# Designing a minibinder for a four-helix bundle copper-binding protein

The target is a four-helix bundle copper-binding protein from Cytophagales.

Target sequence: MKTETENNVIQTLNKCITACETCLTMSIQEGLPASLRDSVNLQRDCIDICALTARFISRSSANMRRIIKECIEICRKCAEECYKQSQEHYQLCGDICQECYQTCEKYLQKETAINSKWL

Starting binder: MSKEEIEQAYSSNKEILELLGKLIERAEADGGKSGFTPAQIERLKSLERELQKQIAEREAELKALS

The two are predicted to dock like this:
Amino acid sequence: MKTETENNVIQTLNKCITACETCLTMSIQEGLPASLRDSVNLQRDCIDICALTARFISRSSANMRRIIKECIEICRKCAEECYKQSQEHYQLCGDICQECYQTCEKYLQKETAINSKWL
Amino acid sequence: MSKEEIEQAYSSNKEILELLGKLIERAEADGGKSGFTPAQIERLKSLERELQKQIAEREAELKALS
């Protein structure tokens, strides 16, 4: 059974996936100008790592801390890239990606305090 | 662990390994355009090797039970 904190992280990861999918779809509708290629690649990376991270957490993997750390790095980069764009959907995506990596950071701090000897 | 628990862990690890492998493959195929740094890719490959080891251990357990 997942704790409240684990469910909150999974919810945040899923919300981040949805935001990045929406942003990616809109970028495609805009014709994928060359200036957006780095943003599109980061959005795809963010979708992939968030989905994988949610799987690790859902299955209580002993390796979940390792993947969560990687997810944080990608979500931070994605938020930074989104904030460079003026369009509202990028700004919203940036907010959600920022919330996601901050939630993951807080989760790792709690896991370290509770179960560090198991890692 | 029961045989069913071993089978579930095996299936779960194989699904995770497949997703991780596709992520690494795409990150390397992007020719440096990926948001994953070379250091991140190496850490992900290390994790991939650990999962492969765990899957091999579960396969051996299942074979011994069959």

All structures and binding effects described here are computed predictions, not laboratory measurements.

## The binder's first helix

What happens when the binder's arginine 26 changes to lysine and alanine 56 to glutamate?

Prediction: The mutant ranks far lower, so the starting binder remains the working design. Arg26 forms salt bridges with target Asp45 and Asp48 and rests against Arg44, while Ala56 has no lasting contact. Lysine keeps the positive charge, but the mutant cannot be placed reliably, so contacts do not explain the drop.

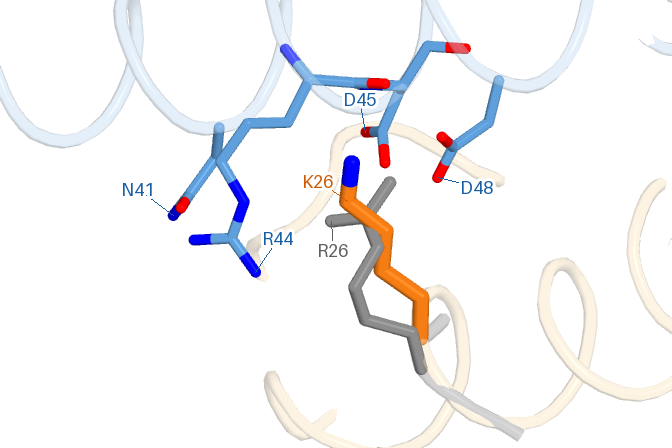
Arginine 26 to lysine, overlaid on the earlier pose near target Arg44, Asp45 and Asp48, with the old side chain gray, the new one orange and target residues blue. Dashes in these pictures mark polar contacts in a single prediction; the description keeps to bonds found in a majority of the models.

What follows from isoleucine 16 to glutamate, leucine 23 to isoleucine, serine 46 to lysine and leucine 51 to alanine?

Prediction: Predicted binding is weaker, and the binder shifts. Originally, Ile16 lies against target Phe56 and Arg59, Leu23 against Asp48 and Ile49, and Ser46 hydrogen-bonds to Arg66; Leu51 only grazes the surface. None of the replacements holds a contact. A charge facing Phe56 is one plausible cause.

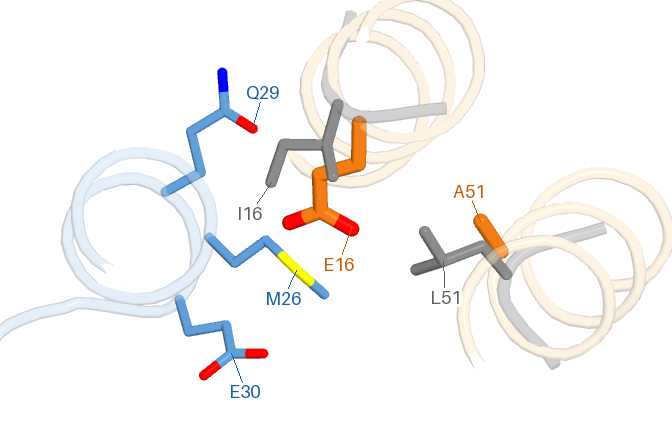
Isoleucine 16 to glutamate and leucine 51 to alanine, with the old binder overlaid on the new pose near target Met26, Gln29 and Glu30.

How does the binder respond to leucine 20 to valine with leucine 23 to glutamine?

Prediction: It ranks far lower, with no dependable pose. Leu20 covers target Leu52, and Leu23 reaches Ile49. Shortening one and making the other polar probably leaves this hydrophobic patch poorly matched.

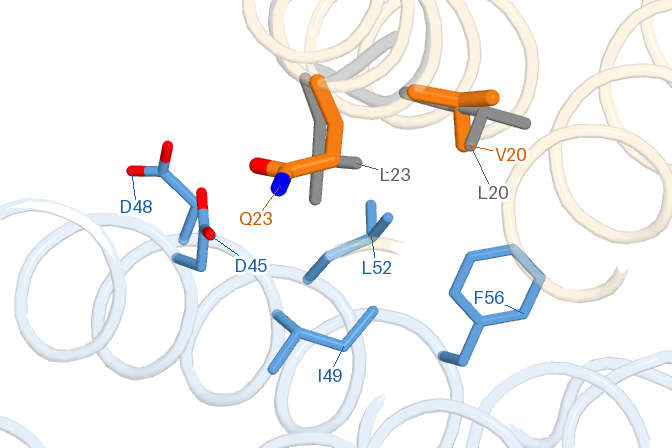
Leucine 20 to valine and leucine 23 to glutamine, overlaid on the earlier pose near target Asp48, Ile49 and Leu52.

## The binder's loop and flanking helices

What comes of serine 12 to leucine, serine 34 to asparagine, phenylalanine 36 to leucine and leucine 47 to glutamine?

Prediction: Predicted binding is much weaker, and the placement is uncertain. In the working design, Ser12 hydrogen-bonds to target Arg59 and Ser34 is peripheral. Phe36 sits against target Asp45, Ile49 and Ile74, and Leu47 against Phe56, Asn63, Arg66 and Ile67. Less hydrophobic bulk at either site could contribute.

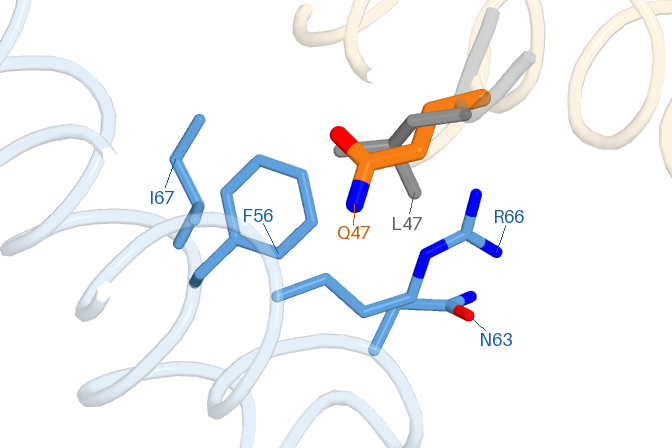
Leucine 47 to glutamine, overlaid on the earlier pose near target Phe56 and Ile67.

What about leucine 23 to tyrosine, phenylalanine 36 to tyrosine, glutamine 40 to isoleucine and leucine 47 to glutamate?

Prediction: This mutant ranks far lower and has no trustworthy pose. Isoleucine cannot reproduce Gln40's side-chain hydrogen bonds to target Glu70 and Glu73. The other mutations bring hydroxyls or a charge to positions facing target isoleucines, where burial is probably costly.

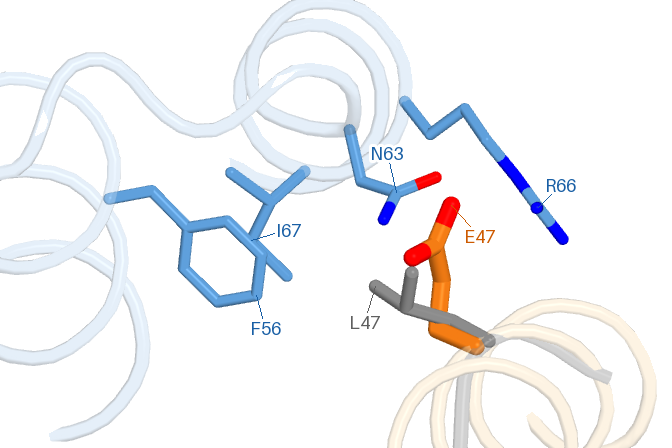
Leucine 47 to glutamate, overlaid on the earlier pose near target Phe56, Arg66 and Ile67.

How do serine 34 to proline and glutamine 40 to tyrosine fare?

Prediction: The pair ranks far lower, leaving the pose unresolved. Ser34 only brushes target Asp45, but proline could restrict the loop's shape. Alternatively, tyrosine may be too bulky for Gln40's place beside target Glu70 and Glu73.

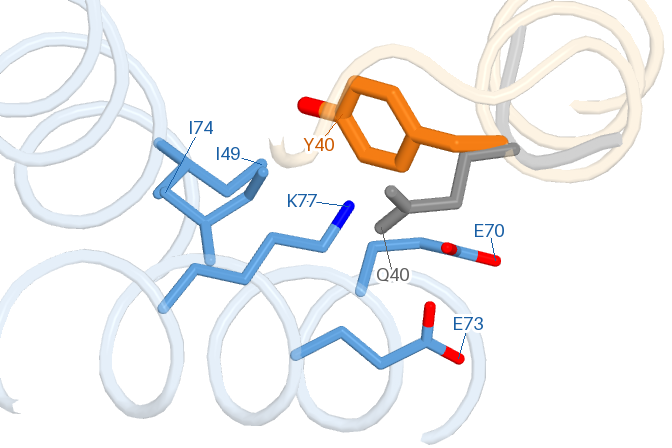
Glutamine 40 to tyrosine, overlaid on the earlier pose near target Glu70 and Glu73.

What is the effect of serine 12 to leucine with phenylalanine 36 to methionine?

Prediction: Predicted binding is much weaker. Leu12 touches target Arg59 without serine's hydrogen bonds. Met36 keeps target Ile74 but loses Asp45 and Ile49, and the binder's Gly35 loses its backbone hydrogen bond to Asp45. The aromatic ring may help seat the loop, though either mutation could be responsible.

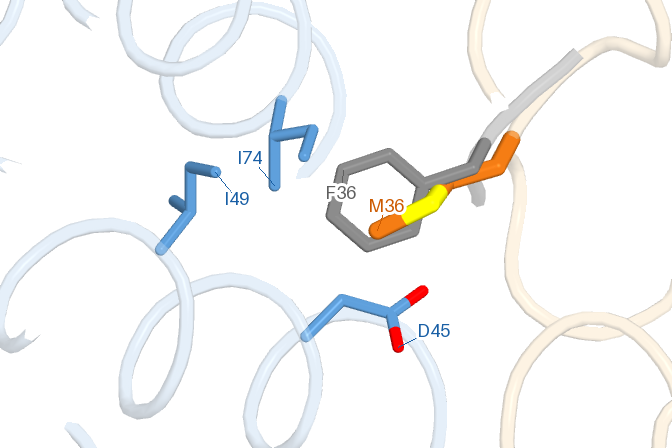
Phenylalanine 36 to methionine, with target Asp45, Ile49 and Ile74.

Where do serine 11 to threonine and glycine 35 to tyrosine leave the binder?

Prediction: It ranks about the same, and neither mutation is kept. Position 11 stays out of steady contact. Tyr35 retains the backbone hydrogen bond to target Asp45, loses that to Lys77, and leans on Asp38, Asn41 and Leu42. Gains and losses may cancel.

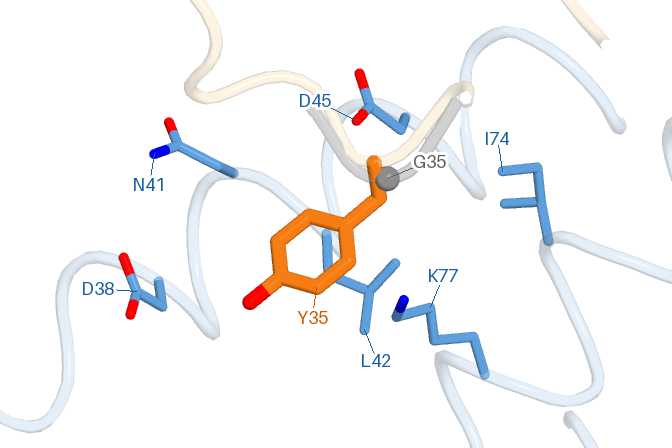
Glycine 35 to tyrosine, with target Asp38, Asn41, Leu42, Asp45 and Lys77.

What results from leucine 23 to serine, arginine 26 to phenylalanine, serine 34 to isoleucine and arginine 43 to threonine?

Prediction: The mutant ranks far lower and docks differently. Ser23 hydrogen-bonds to target Thr22, Ile34 meets Asn14 and Lys15, Thr43 meets Glu88 and Leu92, and Phe26 has no stable partner. Losing Leu23's packing and the arginines' salt bridges, including Arg43's to target Glu70 and Glu73, probably undermines the original site.

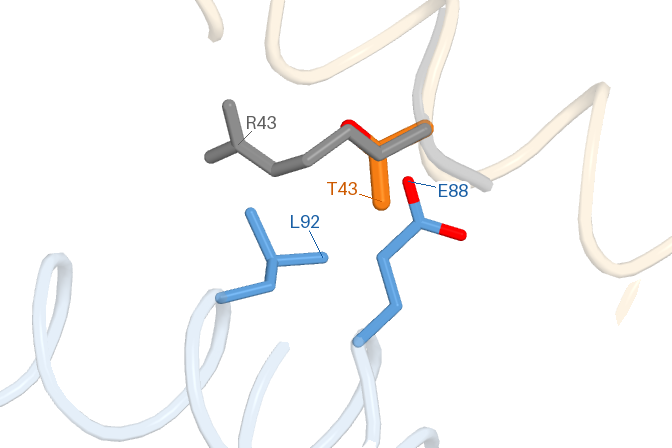
Arginine 43 to threonine, with the old binder overlaid on the new pose near target Glu88 and Leu92.

What do serine 11 to asparagine and arginine 26 to isoleucine do?

Prediction: They make predicted binding much weaker, and no reliable pose emerges. Since Ser11 has no regular partner, the likelier cause is removing the positive charge that faces target Asp45 and Asp48.

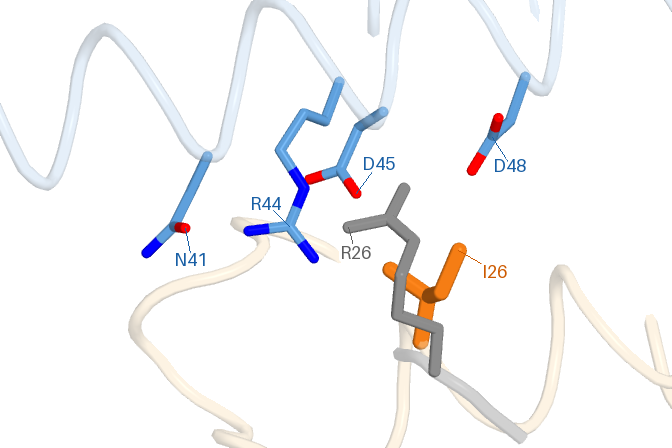
Arginine 26 to isoleucine, overlaid on the earlier pose near target Asp45 and Asp48.

## Around the target's Arg59 and Glu70

How does leucine 19 to proline with glutamine 40 to alanine compare?

Prediction: It ranks higher and becomes the working design. Pro19 keeps leucine's contact with target Leu52 and adds Arg55, while Ala40 gives up the hydrogen bonds to Glu70 and Glu73. Elsewhere, binder Glu15 settles against target Arg59 and Gln54 hydrogen-bonds to Asn63, though Ser12 loses its bond to Arg59. Proline usually strains a helix, and these contacts do not fully explain the gain.

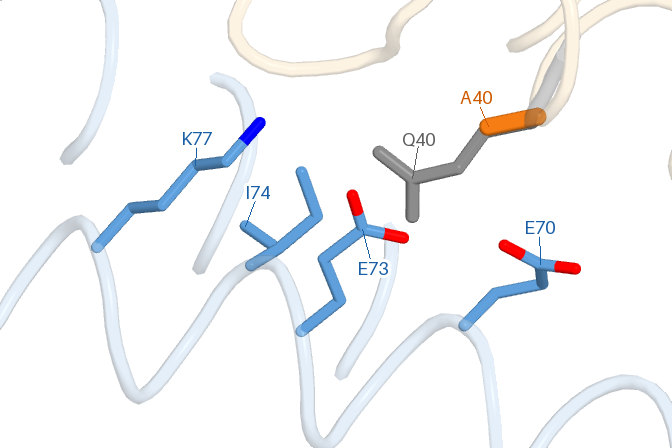
Glutamine 40 to alanine, with target Glu70 and Glu73.

What happens with serine 12 to aspartate and leucine 47 to isoleucine?

Prediction: Predicted binding is stronger, and both mutations are carried forward. Asp12 adds a salt bridge to serine's contact with target Arg59. Ile47 keeps leucine's neighbors, while binder Ile16 gains contact with target Arg55, and Leu51 with Phe56. Charge pairing, a snugger hydrophobic fit or both may be responsible.

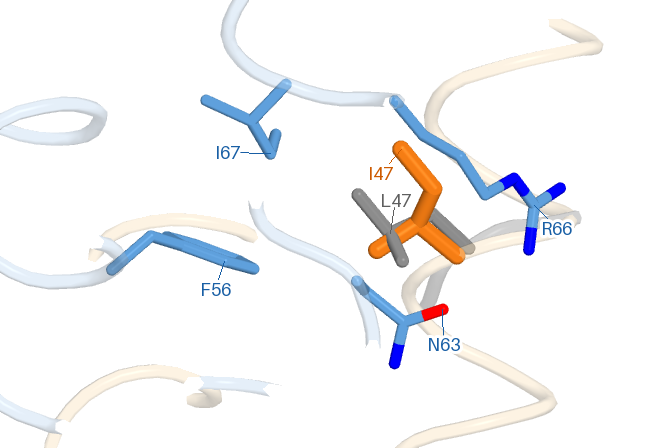
Leucine 47 to isoleucine, with target Phe56, Asn63, Arg66 and Ile67.

What about glutamine 8 to tyrosine, proline 19 to asparagine, glutamate 50 to arginine and leucine 51 to methionine?

Prediction: The mutant ranks far lower. Tyr8 loses a faint contact with target Arg59, Asn19 scarcely reaches Leu52 and Arg55, and Met51 stays on Phe56. Arg50 presses against target Asn63 and Arg66, bringing like charges together. Repulsion may contribute, as may losing Glu15's salt bridge to target Arg59 and Ser46's hydrogen bond to Arg66.

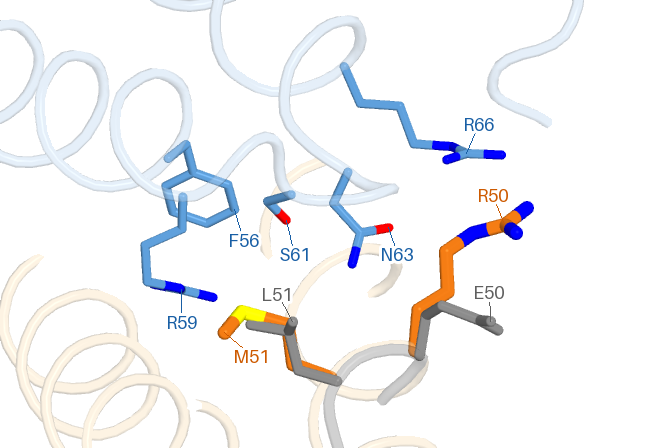
Leucine 51 to methionine and glutamate 50 to arginine, with target Phe56, Asn63 and Arg66.

How do aspartate 12 to isoleucine and phenylalanine 36 to tyrosine affect the working design?

Prediction: Predicted binding becomes much weaker. Ile12 touches target Arg59 but cannot pair with its charge, and Tyr36 keeps Asp45 and Ile74 while losing Ile49. The missing salt bridge and a hydroxyl at a partly hydrophobic site are both plausible causes.

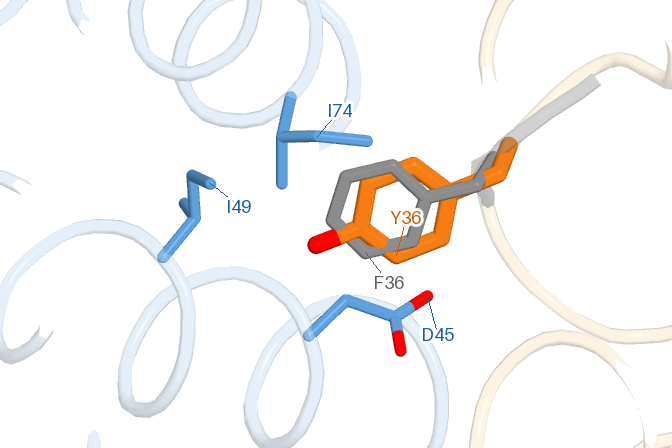
Phenylalanine 36 to tyrosine, with target Asp45, Ile49 and Ile74.

What follows from aspartate 12 to isoleucine, glutamate 15 to glutamine, alanine 40 to glutamine and glutamate 50 to alanine?

Prediction: This combination ranks far lower. Positions 12 and 15 lose their salt bridges to target Arg59, although Gln15 hydrogen-bonds to it. Gln40 recovers its bonds to target Glu70 and Glu73, and position 50 remains marginal. Leaving Arg59 without an acidic partner may outweigh whatever those bonds offer.

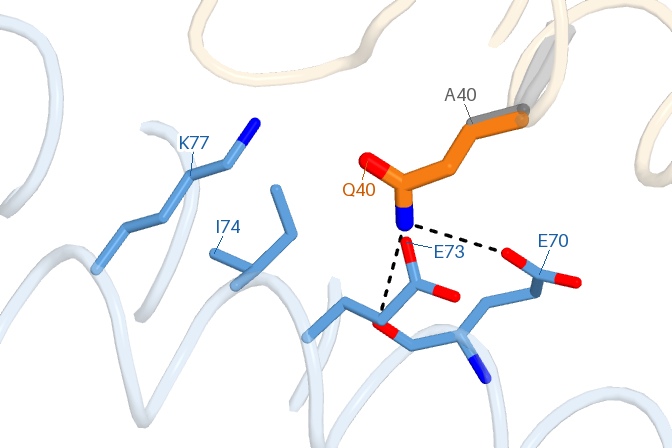
Alanine 40 to glutamine, with target Glu70 and Glu73.

## Along the binder's helical faces

What comes of isoleucine 16 to leucine, leucine 17 to alanine, arginine 26 to lysine and aspartate 30 to methionine?

Prediction: The mutant ranks higher and takes over as the working design. Leu16 adds target Arg59 to isoleucine's contacts with Arg55 and Phe56, though Glu15 loses its salt bridge; position 17 remains uninvolved. Lys26 pairs only with target Asp48 and no longer crowds Arg44. Met30 rests on target Asn41 and removes a negative charge near Asp45, so reduced repulsion may help. Lysine also appeared in the first mutant, suggesting that its effect depends on context or that the accompanying mutations decide the outcome.

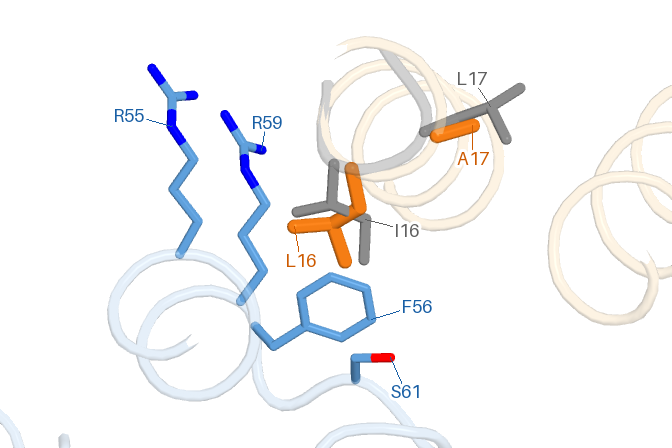
Isoleucine 16 to leucine and leucine 17 to alanine, with target Arg55, Phe56 and Arg59.

How does leucine 23 to tyrosine with serine 46 to glutamate fare?

Prediction: Predicted binding is much weaker, with no convincing pose. Leu23 fits against target Asp48, Ile49 and Leu52, where tyrosine may be too large. Glutamate could in principle pair with target Arg66, but it replaces Ser46's existing hydrogen bond there.

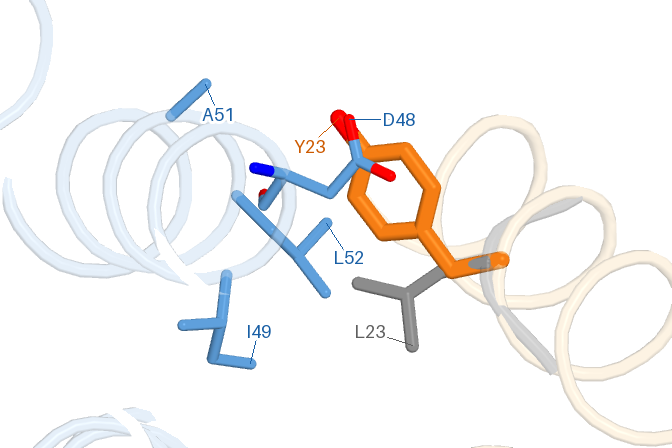
Leucine 23 to tyrosine, overlaid on the earlier pose near target Asp48, Ile49 and Leu52.

What is the effect of glutamate 15 to tyrosine and leucine 44 to methionine?

Prediction: The mutant ranks far lower and cannot be positioned with confidence. Glu15 lies against target Arg59, and Leu44 against Glu70. Losing an acid near Arg59 or reshaping the packing at Glu70 could matter, but the cause is unresolved.

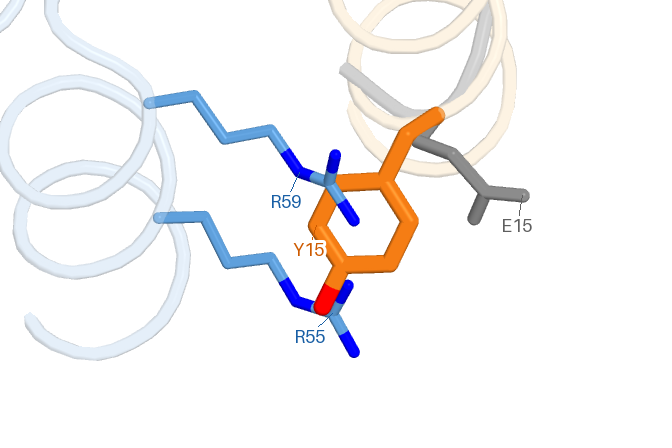
Glutamate 15 to tyrosine, overlaid on the earlier pose near target Arg55 and Arg59.

## The whole interface

The best design ranks far higher than the start and carries Asp12, Leu16, Ala17, Pro19, Lys26, Met30, Ala40 and Ile47. Its interface is predicted with confidence.

Final binder: MSKEEIEQAYSDNKELAEPLGKLIEKAEAMGGKSGFTPAAIERLKSIERELQKQIAEREAELKALS

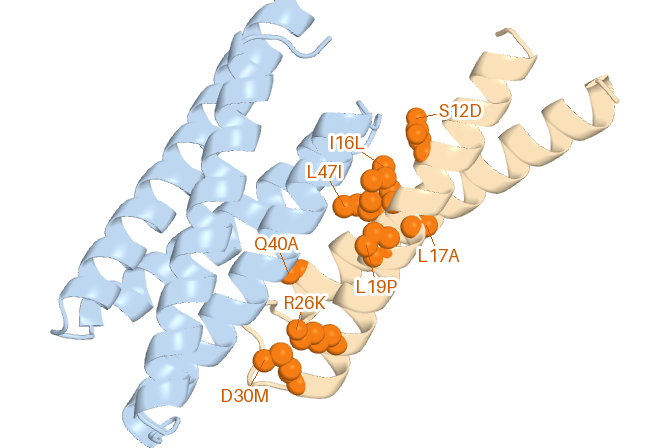
The final complex, with the target pale blue, the binder pale orange and side chains that differ from the start as orange spheres.

The predictions favor a hydrophobic center. Binder Leu16, Ile47 and Leu51 surround target Phe56; Pro19, Leu20 and Leu23 cover target Leu52; and Phe36 spans target Ile49 and Ile74.

Around that center, they favor complementary charges: acidic residues at binder positions 12 and 15 near target Arg59, and basic ones at 26 and 43 for target Asp48 and Glu70. Binder Ser46 and the backbone of Gly35 supply hydrogen bonds, while an uncharged residue at 30 and a small one at 40 accompany higher ranks.

They disfavor polar or aromatic replacements for binder Leu23, polar residues at 16 or 47, a positive charge at 50, and leucine, methionine or tyrosine in place of Phe36. Because every mutant combines mutations, these preferences for individual positions remain inferences.